# Substitutions in a nanobody against an archaeal helix-turn-helix protein

The target is an HTH iclR-type domain-containing protein from Candidatus Aenigmatarchaeota archaeon; the sequence may represent one domain. Its site combines an acidic helix end and loop with a largely hydrophobic patch of strands and loops.

Target sequence: MEKSKRPSFYKNTSENVLKIFDVLKKARDEDGSYLTVSEISRRSGLHRWTVSRTIDMYMSQFLDVVMPEELEHVGVKIKLVRLSDPGIKKDAVLRSIRIKI

Starting nanobody (VHH): QVQLQESGGGLVQAGGSLRLSCAASGITYRIQYMAWYRQTPGKQRERIAIILSSGEAYYVDSVKGRFTISRDDAKNTMYLQMNSLIPEDTAVYYCNLFISSRDYSAFFWGRGTQVTVSS

Structure prediction before any mutation:
Amino acid sequence: MEKSKRPSFYKNTSENVLKIFDVLKKARDEDGSYLTVSEISRRSGLHRWTVSRTIDMYMSQFLDVVMPEELEHVGVKIKLVRLSDPGIKKDAVLRSIRIKI
Amino acid sequence: QVQLQESGGGLVQAGGSLRLSCAASGITYRIQYMAWYRQTPGKQRERIAIILSSGEAYYVDSVKGRFTISRDDAKNTMYLQMNSLIPEDTAVYYCNLFISSRDYSAFFWGRGTQVTVSS
Repeated sequence: MEKSKRPSFYKNTSENVLKIFDVLKKARDEDGSYLTVSEISRRSGLHRWTVSRTIDMYMSQFLDVVMPEELEHVGVKIKLVRLSDPGIKKDAVLRSIRIKI
Repeated sequence: QVQLQESGGGLVQAGGSLRLSCAASGITYRIQYMAWYRQTPGKQRERIAIILSSGEAYYVDSVKGRFTISRDDAKNTMYLQMNSLIPEDTAVYYCNLFISSRDYSAFFWGRGTQVTVSS
């Protein structure tokens, strides 16, 4: 009953990062657009939760994040995200995943 | 160079309606989002509605169902339709936008327009 979780976990994480990276790279190259988590979810096919977690845990050092100010009594925050530099390569992002895993 | 002008504020009786406009000029970049904030004296500015370039809109609970934000990208203009107004909606209303290009991004604020709702 032993299941190997590490190869499957790494493969899924890398696939999610690559999908998000490709969406962000295309948007940055076209016109410098920031995208919300919802828009990244729609373009990548990943669930919103998966997008948010993957960005926060594995990609944050490569991203420029803008959060419009929210008042204390509003529980929903909007994040706008793009690659921090148009020259960032996916290999650099993938290497950082291996360090964190 | 970017300038924002709010209009449509004024005095209205409770239960009434107003439509605010925010016209942006000097725009040479993509508008990532547009938002309405309001402020009463002695309190912090509150974001009440935001509309993204996708057309997707979000509202705070206190205005949800009564206020509708929209944008006309051809005119670089945002609107706030305010229905079923109550005295607690009395405030200065500000428009806000976030613009970007490959090498530039910035926030801009309007000067505000007063909305007063009398009981």

None of these binders was made or assayed; all structures and binding effects are predictions. Numbering runs sequentially along each chain, without an antibody scheme.

Initially, the binder's CDR1 used Arg30 for a salt bridge to target Asp31 and Gln32 for a hydrogen bond to the backbone of target Tyr34. Binder Tyr33, Ile50, Tyr58, Phe98 and Phe107 covered target Tyr34, Val66, Pro68, Ile78 and Leu80. In CDR3, the backbones of Ser101 and Arg102 hydrogen-bonded to target Arg82 and Arg28, respectively.

Each variant was built from and compared with the best design so far, called the reference. All substitutions are in the binder, and target residues are identified as such.

## p.Ser100Met, p.Arg102Val and p.Ser105Arg

This variant ranked worse than the starting design. Ser100 had rested against target Tyr34, Arg102 had engaged target Arg28, Asp29 and Asp31, and Ser105 had been peripheral. The variant could not be placed reliably, so crowding near the tyrosine or loss of positive charge beside the acidic loop are only possible explanations.

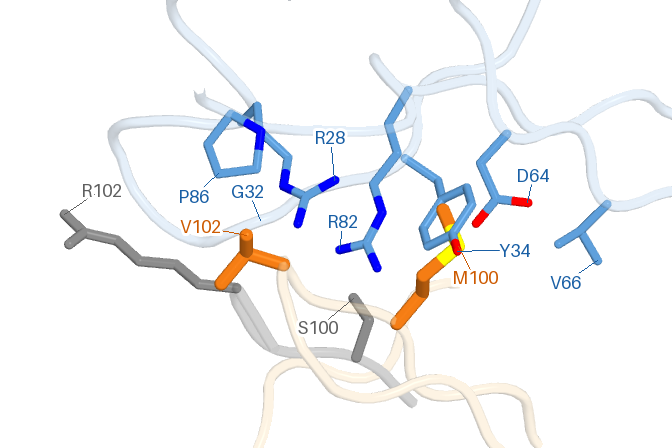
p.Arg102Val and p.Ser100Met overlaid on the reference pose near target Arg28, Tyr34 and Arg82, with old side chains gray, new ones orange and target residues blue. These views use one predicted model apiece and draw its polar contacts as dashes; the text counts only contacts that most of the models share.

## p.Phe98Asn, p.Ser100Gly and p.Ser101Arg

These substitutions were predicted to be deleterious, and no dependable binding orientation emerged. Phe98 had spanned target Tyr34, Val66 and Leu80, a surface poorly matched to polar asparagine. Glycine may also have loosened CDR3 beside Ser101's backbone bond to target Arg82.

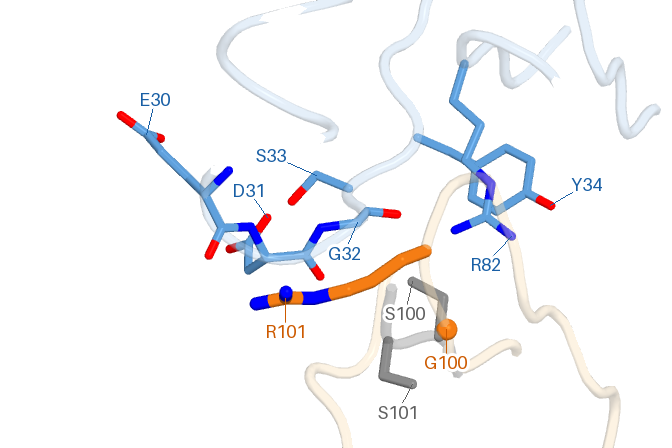
p.Ser101Arg and p.Ser100Gly overlaid on the reference pose near target Asp31, Tyr34 and Arg82.

## p.Arg30Lys and p.Phe107Lys

The pair was predicted to stabilize the complex and became the reference. Lys30 kept arginine's positive charge, its salt bridge to target Asp31 and its hydrogen bond to target Ser33. Lys107 only grazed target Val66, Met67 and Pro68, whereas phenylalanine had leaned on the valine. These contacts do not explain the gain.

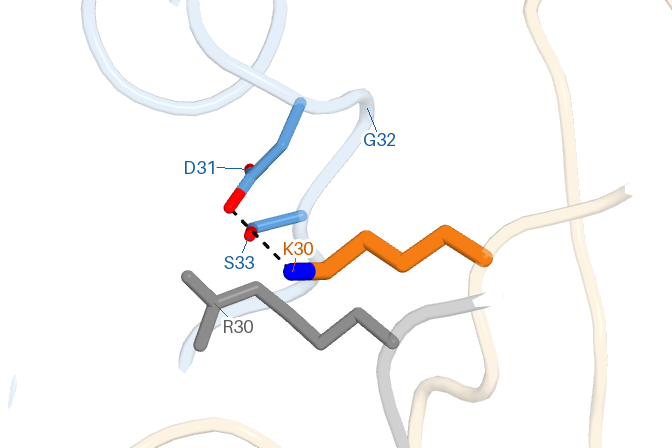
p.Arg30Lys beside target Asp31, Gly32 and Ser33.

## p.Tyr33Leu and p.Leu52Tyr

The result was a predicted loss. Tyr33 had covered target Pro68 and Leu80, while Leu52 in CDR2 had just reached target Thr36. Leucine is hydrophobic but lacks a ring's flat face, which may matter against proline. The variant's placement was too uncertain to check this.

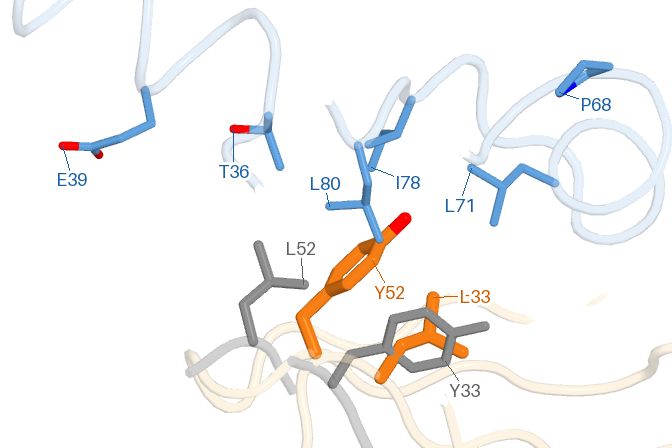
p.Tyr33Leu and p.Leu52Tyr with target Thr36, Pro68, Ile78 and Leu80.

## p.Leu52Phe and p.Phe98Ala

This variant was predicted to bind more weakly. Leu52 had made little contact, but Phe98 had lain against target Tyr34 and Val66. Trimming that ring to a methyl group plausibly left a gap, although no trustworthy model of the new contacts was obtained.

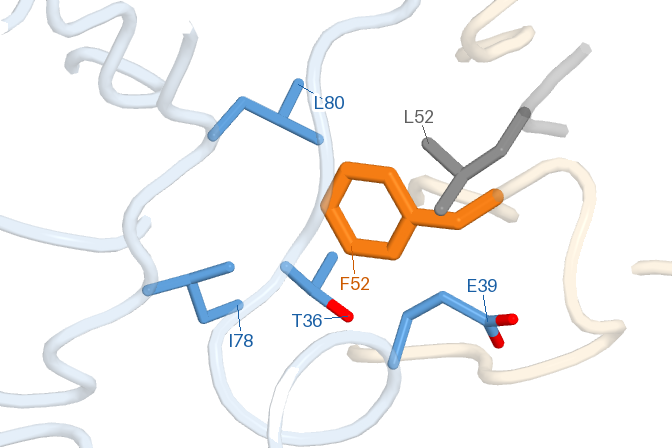
p.Leu52Phe with target Thr36, Glu39, Ile78 and Leu80.

## p.Ser54Ala and p.Glu56Tyr

The two CDR2 substitutions ranked worse. Neither original residue had contacted the target consistently, and Ala54 and Tyr56 merely brushed target Glu39 and Arg42, respectively. Framework Arg47 gained contact with target Leu71. Nothing in these contacts clearly accounts for the loss.

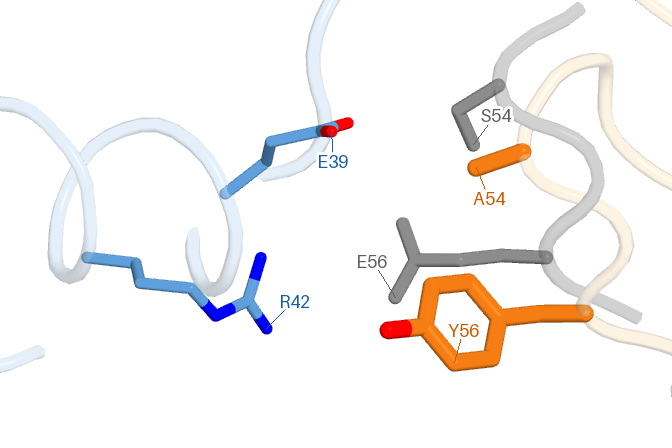
p.Glu56Tyr and p.Ser54Ala near target Glu39 and Arg42.

## p.Tyr29Gly and p.Ser100Ala

A predicted gain made this variant the new reference. Position 29 had no stable target contact before or after. Ala100 sat against target Tyr34 as serine had, and its methyl group may suit the ring better than a hydroxyl. Elsewhere, Arg47 and Arg102 picked up contacts with target Leu71 and Asp31, respectively, while Lys30 lost its hydrogen bond to target Ser33. Neither substitution can be credited alone.

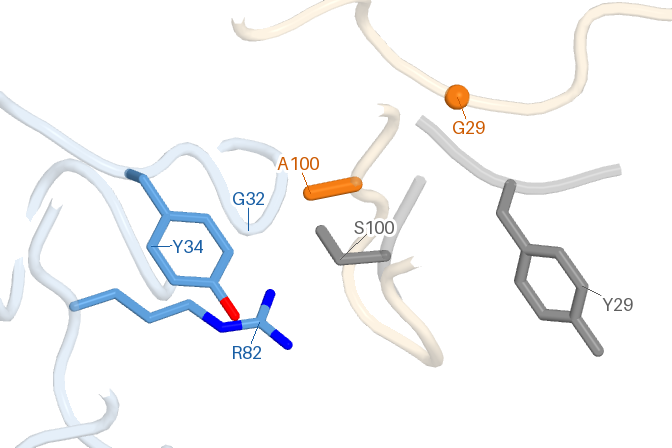
p.Ser100Ala and p.Tyr29Gly with target Gly32, Tyr34 and Arg82.

## p.Leu52Arg and p.Ser101Asp

Together these were predicted to destabilize the complex. Yet Arg52 did much more than leucine, forming a salt bridge to target Glu39, a hydrogen bond to the backbone of target Tyr34, and contacts with target Thr36 and Leu80. Asp101 kept the backbone bond to target Arg82, while Arg47 lost target Leu71. Partly burying arginine, or bringing aspartate near an acidic loop, may have cost more than the new contacts returned.

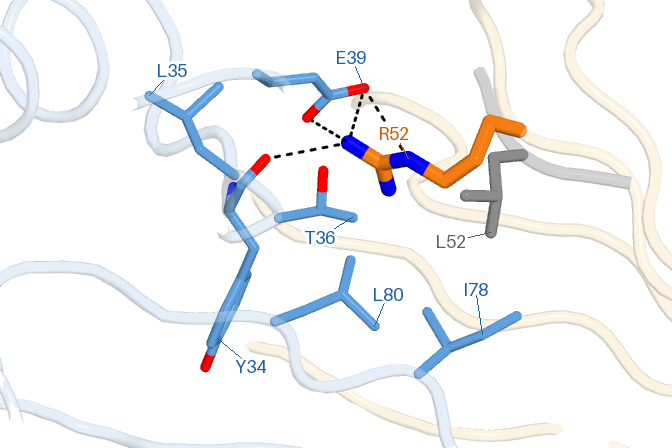
p.Leu52Arg among target Tyr34, Thr36, Glu39 and Leu80.

## p.Ala100Leu, p.Ser101Gly and p.Ser105Asn

This variant ranked far worse and had no reliable placement. Ala100 and Ser105 had both touched target Tyr34, the serine also hydrogen-bonding to it, and Ser101's backbone had bonded to target Arg82. Leucine may have been too bulky, and glycine may have made the loop too flexible.

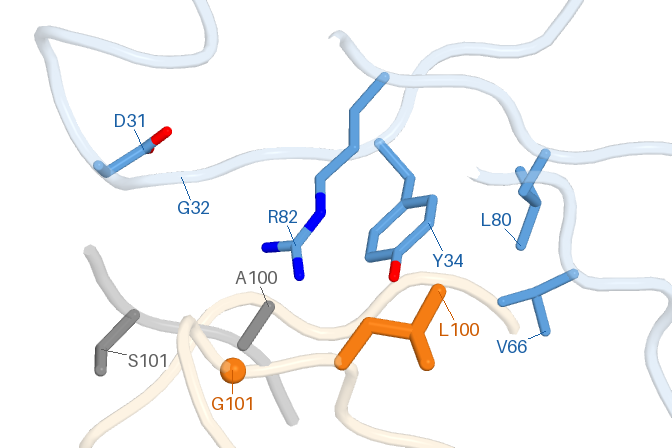
p.Ala100Leu and p.Ser101Gly with target Tyr34, Val66 and Arg82.

## p.Tyr33Met and p.Phe98Arg

A large predicted loss followed. Met33 retained target Pro68 but lost target Leu80, and Arg98 retained target Val66 but lost target Tyr34. Arg102 also left target Asp31, while Arg47 reached target Glu69. Replacing two rings with flexible chains, one charged, probably left the hydrophobic patch poorly covered.

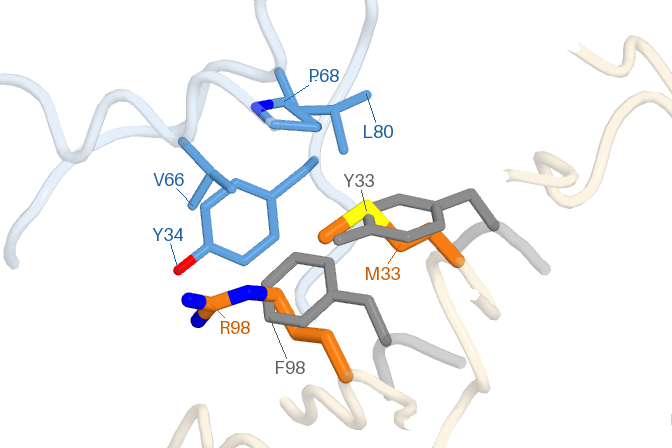
p.Tyr33Met and p.Phe98Arg with target Tyr34, Val66, Pro68 and Leu80.

## p.Lys30Arg, p.Ser101Lys and p.Tyr104Asn

The combination was predicted to be deleterious. In this reference Lys30 simply touched target Asp31; arginine restored the salt bridge and the hydrogen bond to target Ser33. Lys101 preserved the backbone bond to target Arg82, position 104 stayed marginal, and Phe98 gained target Leu80. The richer contacts leave the loss unexplained.

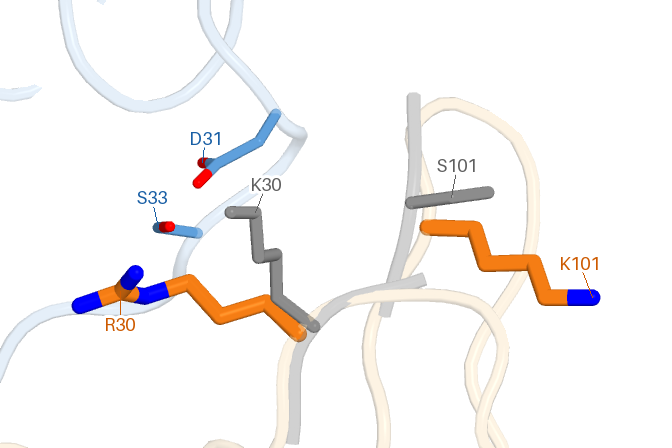
p.Ser101Lys and p.Lys30Arg with target Asp31 and Ser33.

## p.Tyr33Met and p.Tyr59Lys

Weaker binding was predicted for this pair. Met33 again kept target Pro68 without reaching target Leu80, and Ile50 lost that proline. Lys59 skimmed target Leu71 and Val74, where tyrosine had made no lasting contact. New contacts from Arg47, Asp61 and Phe98 to target Glu69, His73 and Leu80, respectively, apparently did not compensate.

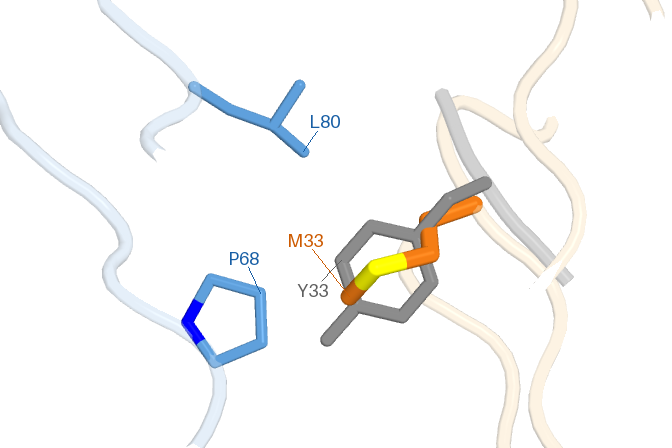
p.Tyr33Met beside target Pro68 and Leu80.

## p.Ser54Asn, p.Ala57Thr and p.Ser105Ala

This variant was predicted to bind more tightly and became the reference. Ala105 stayed against target Tyr34 without serine's hydrogen bond. Asn54 came into slight contact with target Glu39, position 57 remained uninvolved, and Arg47 lost target Leu71. A small nonpolar group may suffice beside the tyrosine, but the contacts do not establish which substitution helped.

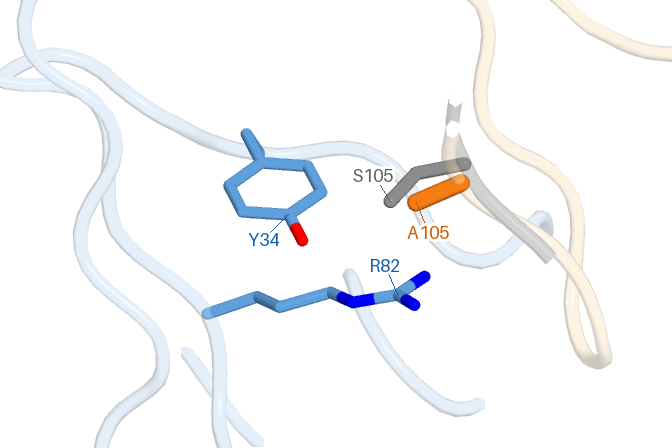
p.Ser105Ala beside target Tyr34 and Arg82.

## p.Tyr33Asn, p.Ser101Thr and p.Arg102Lys

These substitutions were predicted to destabilize the complex greatly. Thr101 and Lys102 reproduced their predecessors' contacts, but Asn33 scarcely reached target Pro68 and Leu80. Gln32 lost target Ser33 and Tyr58 lost target Val76, although Phe98 gained target Leu80. Exchanging the ring at 33 for a short amide is the likeliest cause, though it was not tested alone.

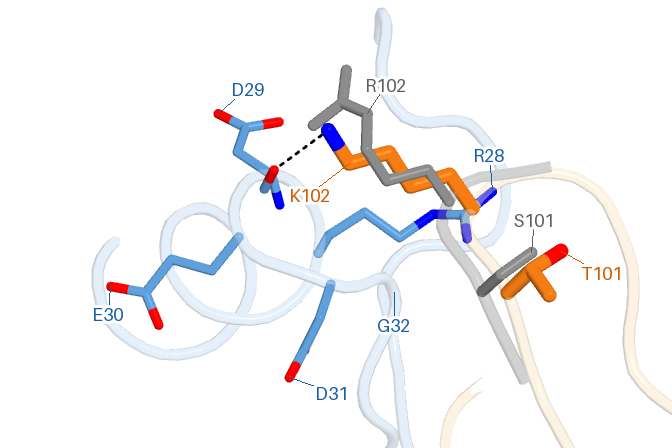
p.Arg102Lys and p.Ser101Thr near target Arg28, Asp29 and Asp31.

## p.Asn54Trp and p.Tyr58Trp

The double tryptophan variant ranked worse. Trp54 spread across target Leu35, Thr36 and Glu39, well beyond asparagine's reach, while Trp58 kept tyrosine's contacts with target Val76 and Ile78. The cause is unclear, although covering a charged glutamate with a large ring could cost it favorable contact with water.

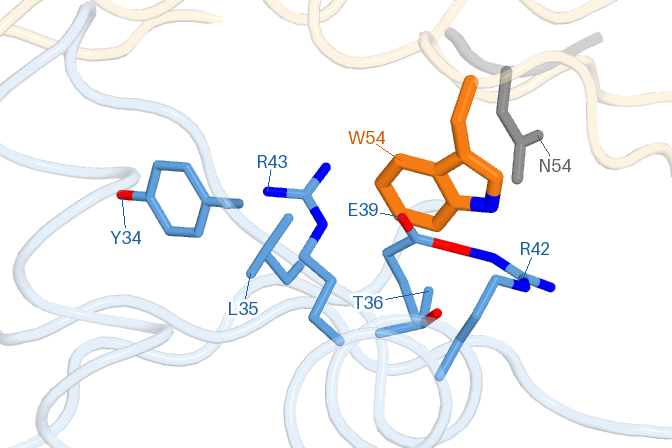
p.Asn54Trp with target Leu35, Thr36, Glu39 and Arg42.

## p.Tyr33Phe and p.Ala100His

The predicted loss was large. Phe33 held target Leu80 but lost target Pro68, and His100 extended beyond target Tyr34 to target Gly32 and Ser33. Gln32, Ile50 and Tyr58 lost contacts with target Ser33, Ile78 and Val76, respectively. Such scattered losses suggest that the binder shifted, through histidine's bulk, the missing tyrosine hydroxyl, or both.

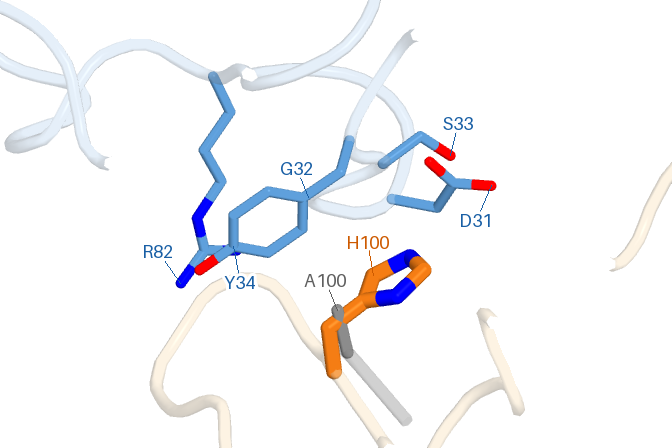
p.Ala100His beside target Gly32, Ser33 and Tyr34.

## p.Leu52Phe, p.Tyr58Gly and p.Tyr104His

This set was predicted to be deleterious. Gly58 gave up tyrosine's contacts with target Val76 and Ile78, and Ile50 also lost the latter. Phe52 settled against target Ile78 and Leu80, Phe98 gained that leucine too, and position 104 remained marginal. The new ring at 52 apparently could not replace the one removed at 58.

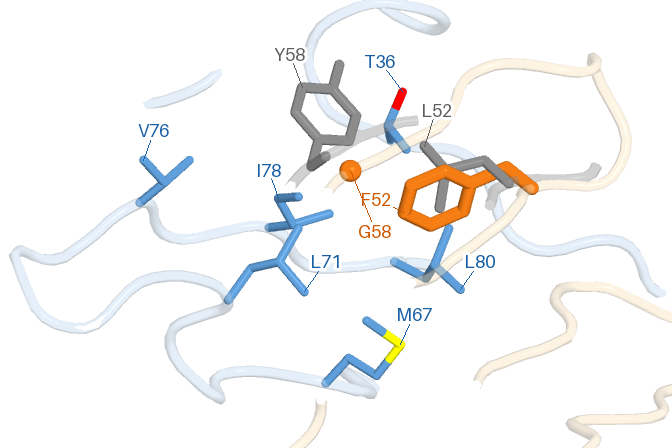
p.Leu52Phe and p.Tyr58Gly with target Val76, Ile78 and Leu80.

## The final design

The best design carried p.Tyr29Gly, p.Arg30Lys, p.Ser54Asn, p.Ala57Thr, p.Ser100Ala, p.Ser105Ala and p.Phe107Lys. It ranked far better than the start. Its interface, predicted with moderate confidence, included a salt bridge from framework Arg47 to target Glu70.

Final sequence: QVQLQESGGGLVQAGGSLRLSCAASGITGKIQYMAWYRQTPGKQRERIAIILSNGETYYVDSVKGRFTISRDDAKNTMYLQMNSLIPEDTAVYYCNLFIASRDYAAKFWGRGTQVTVSS

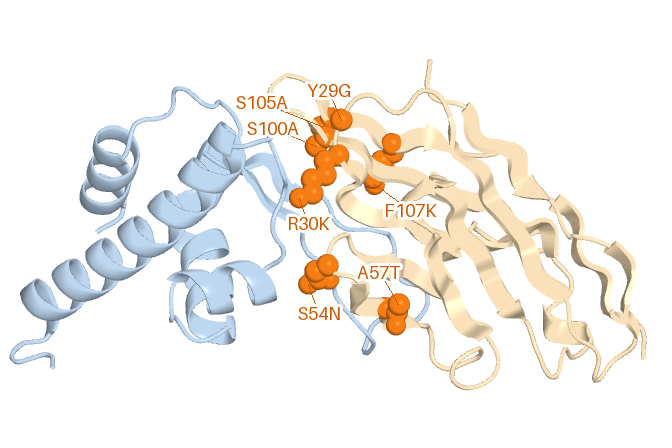
The whole final complex, with the target pale blue, the binder pale orange and side chains that differ from the start as orange spheres.

## What this target wants from a binder

Because substitutions always came in groups, preferences at single positions are inferences. The predictions favor aromatic and hydrophobic cover for the central patch: Tyr33 on target Pro68 and Leu80, Phe98 on target Tyr34 and Val66, Tyr58 on target Val76 and Ile78, and Ile50 on target Pro68 and Ile78. Every variant replacing one of those three rings ranked worse, even with another aromatic residue.

Around target Tyr34, they favor small side chains at binder positions 100 and 105, with alanine at both, and Gln32's hydrogen bond to the target backbone. At the acidic edges they favor positive residues: Lys30 and Arg102 near target Asp31, and Arg47 at target Glu70. The backbones at 101 and 102 tie CDR3 to target Arg82 and Arg28. The bond from 101 survived several substitutions, but no variant replacing its serine ranked better.

The predictions argue against bulk at 100, against small or charged replacements for the central rings, and against enlarging CDR2 residues merely to add contacts, which repeatedly accompanied a predicted loss.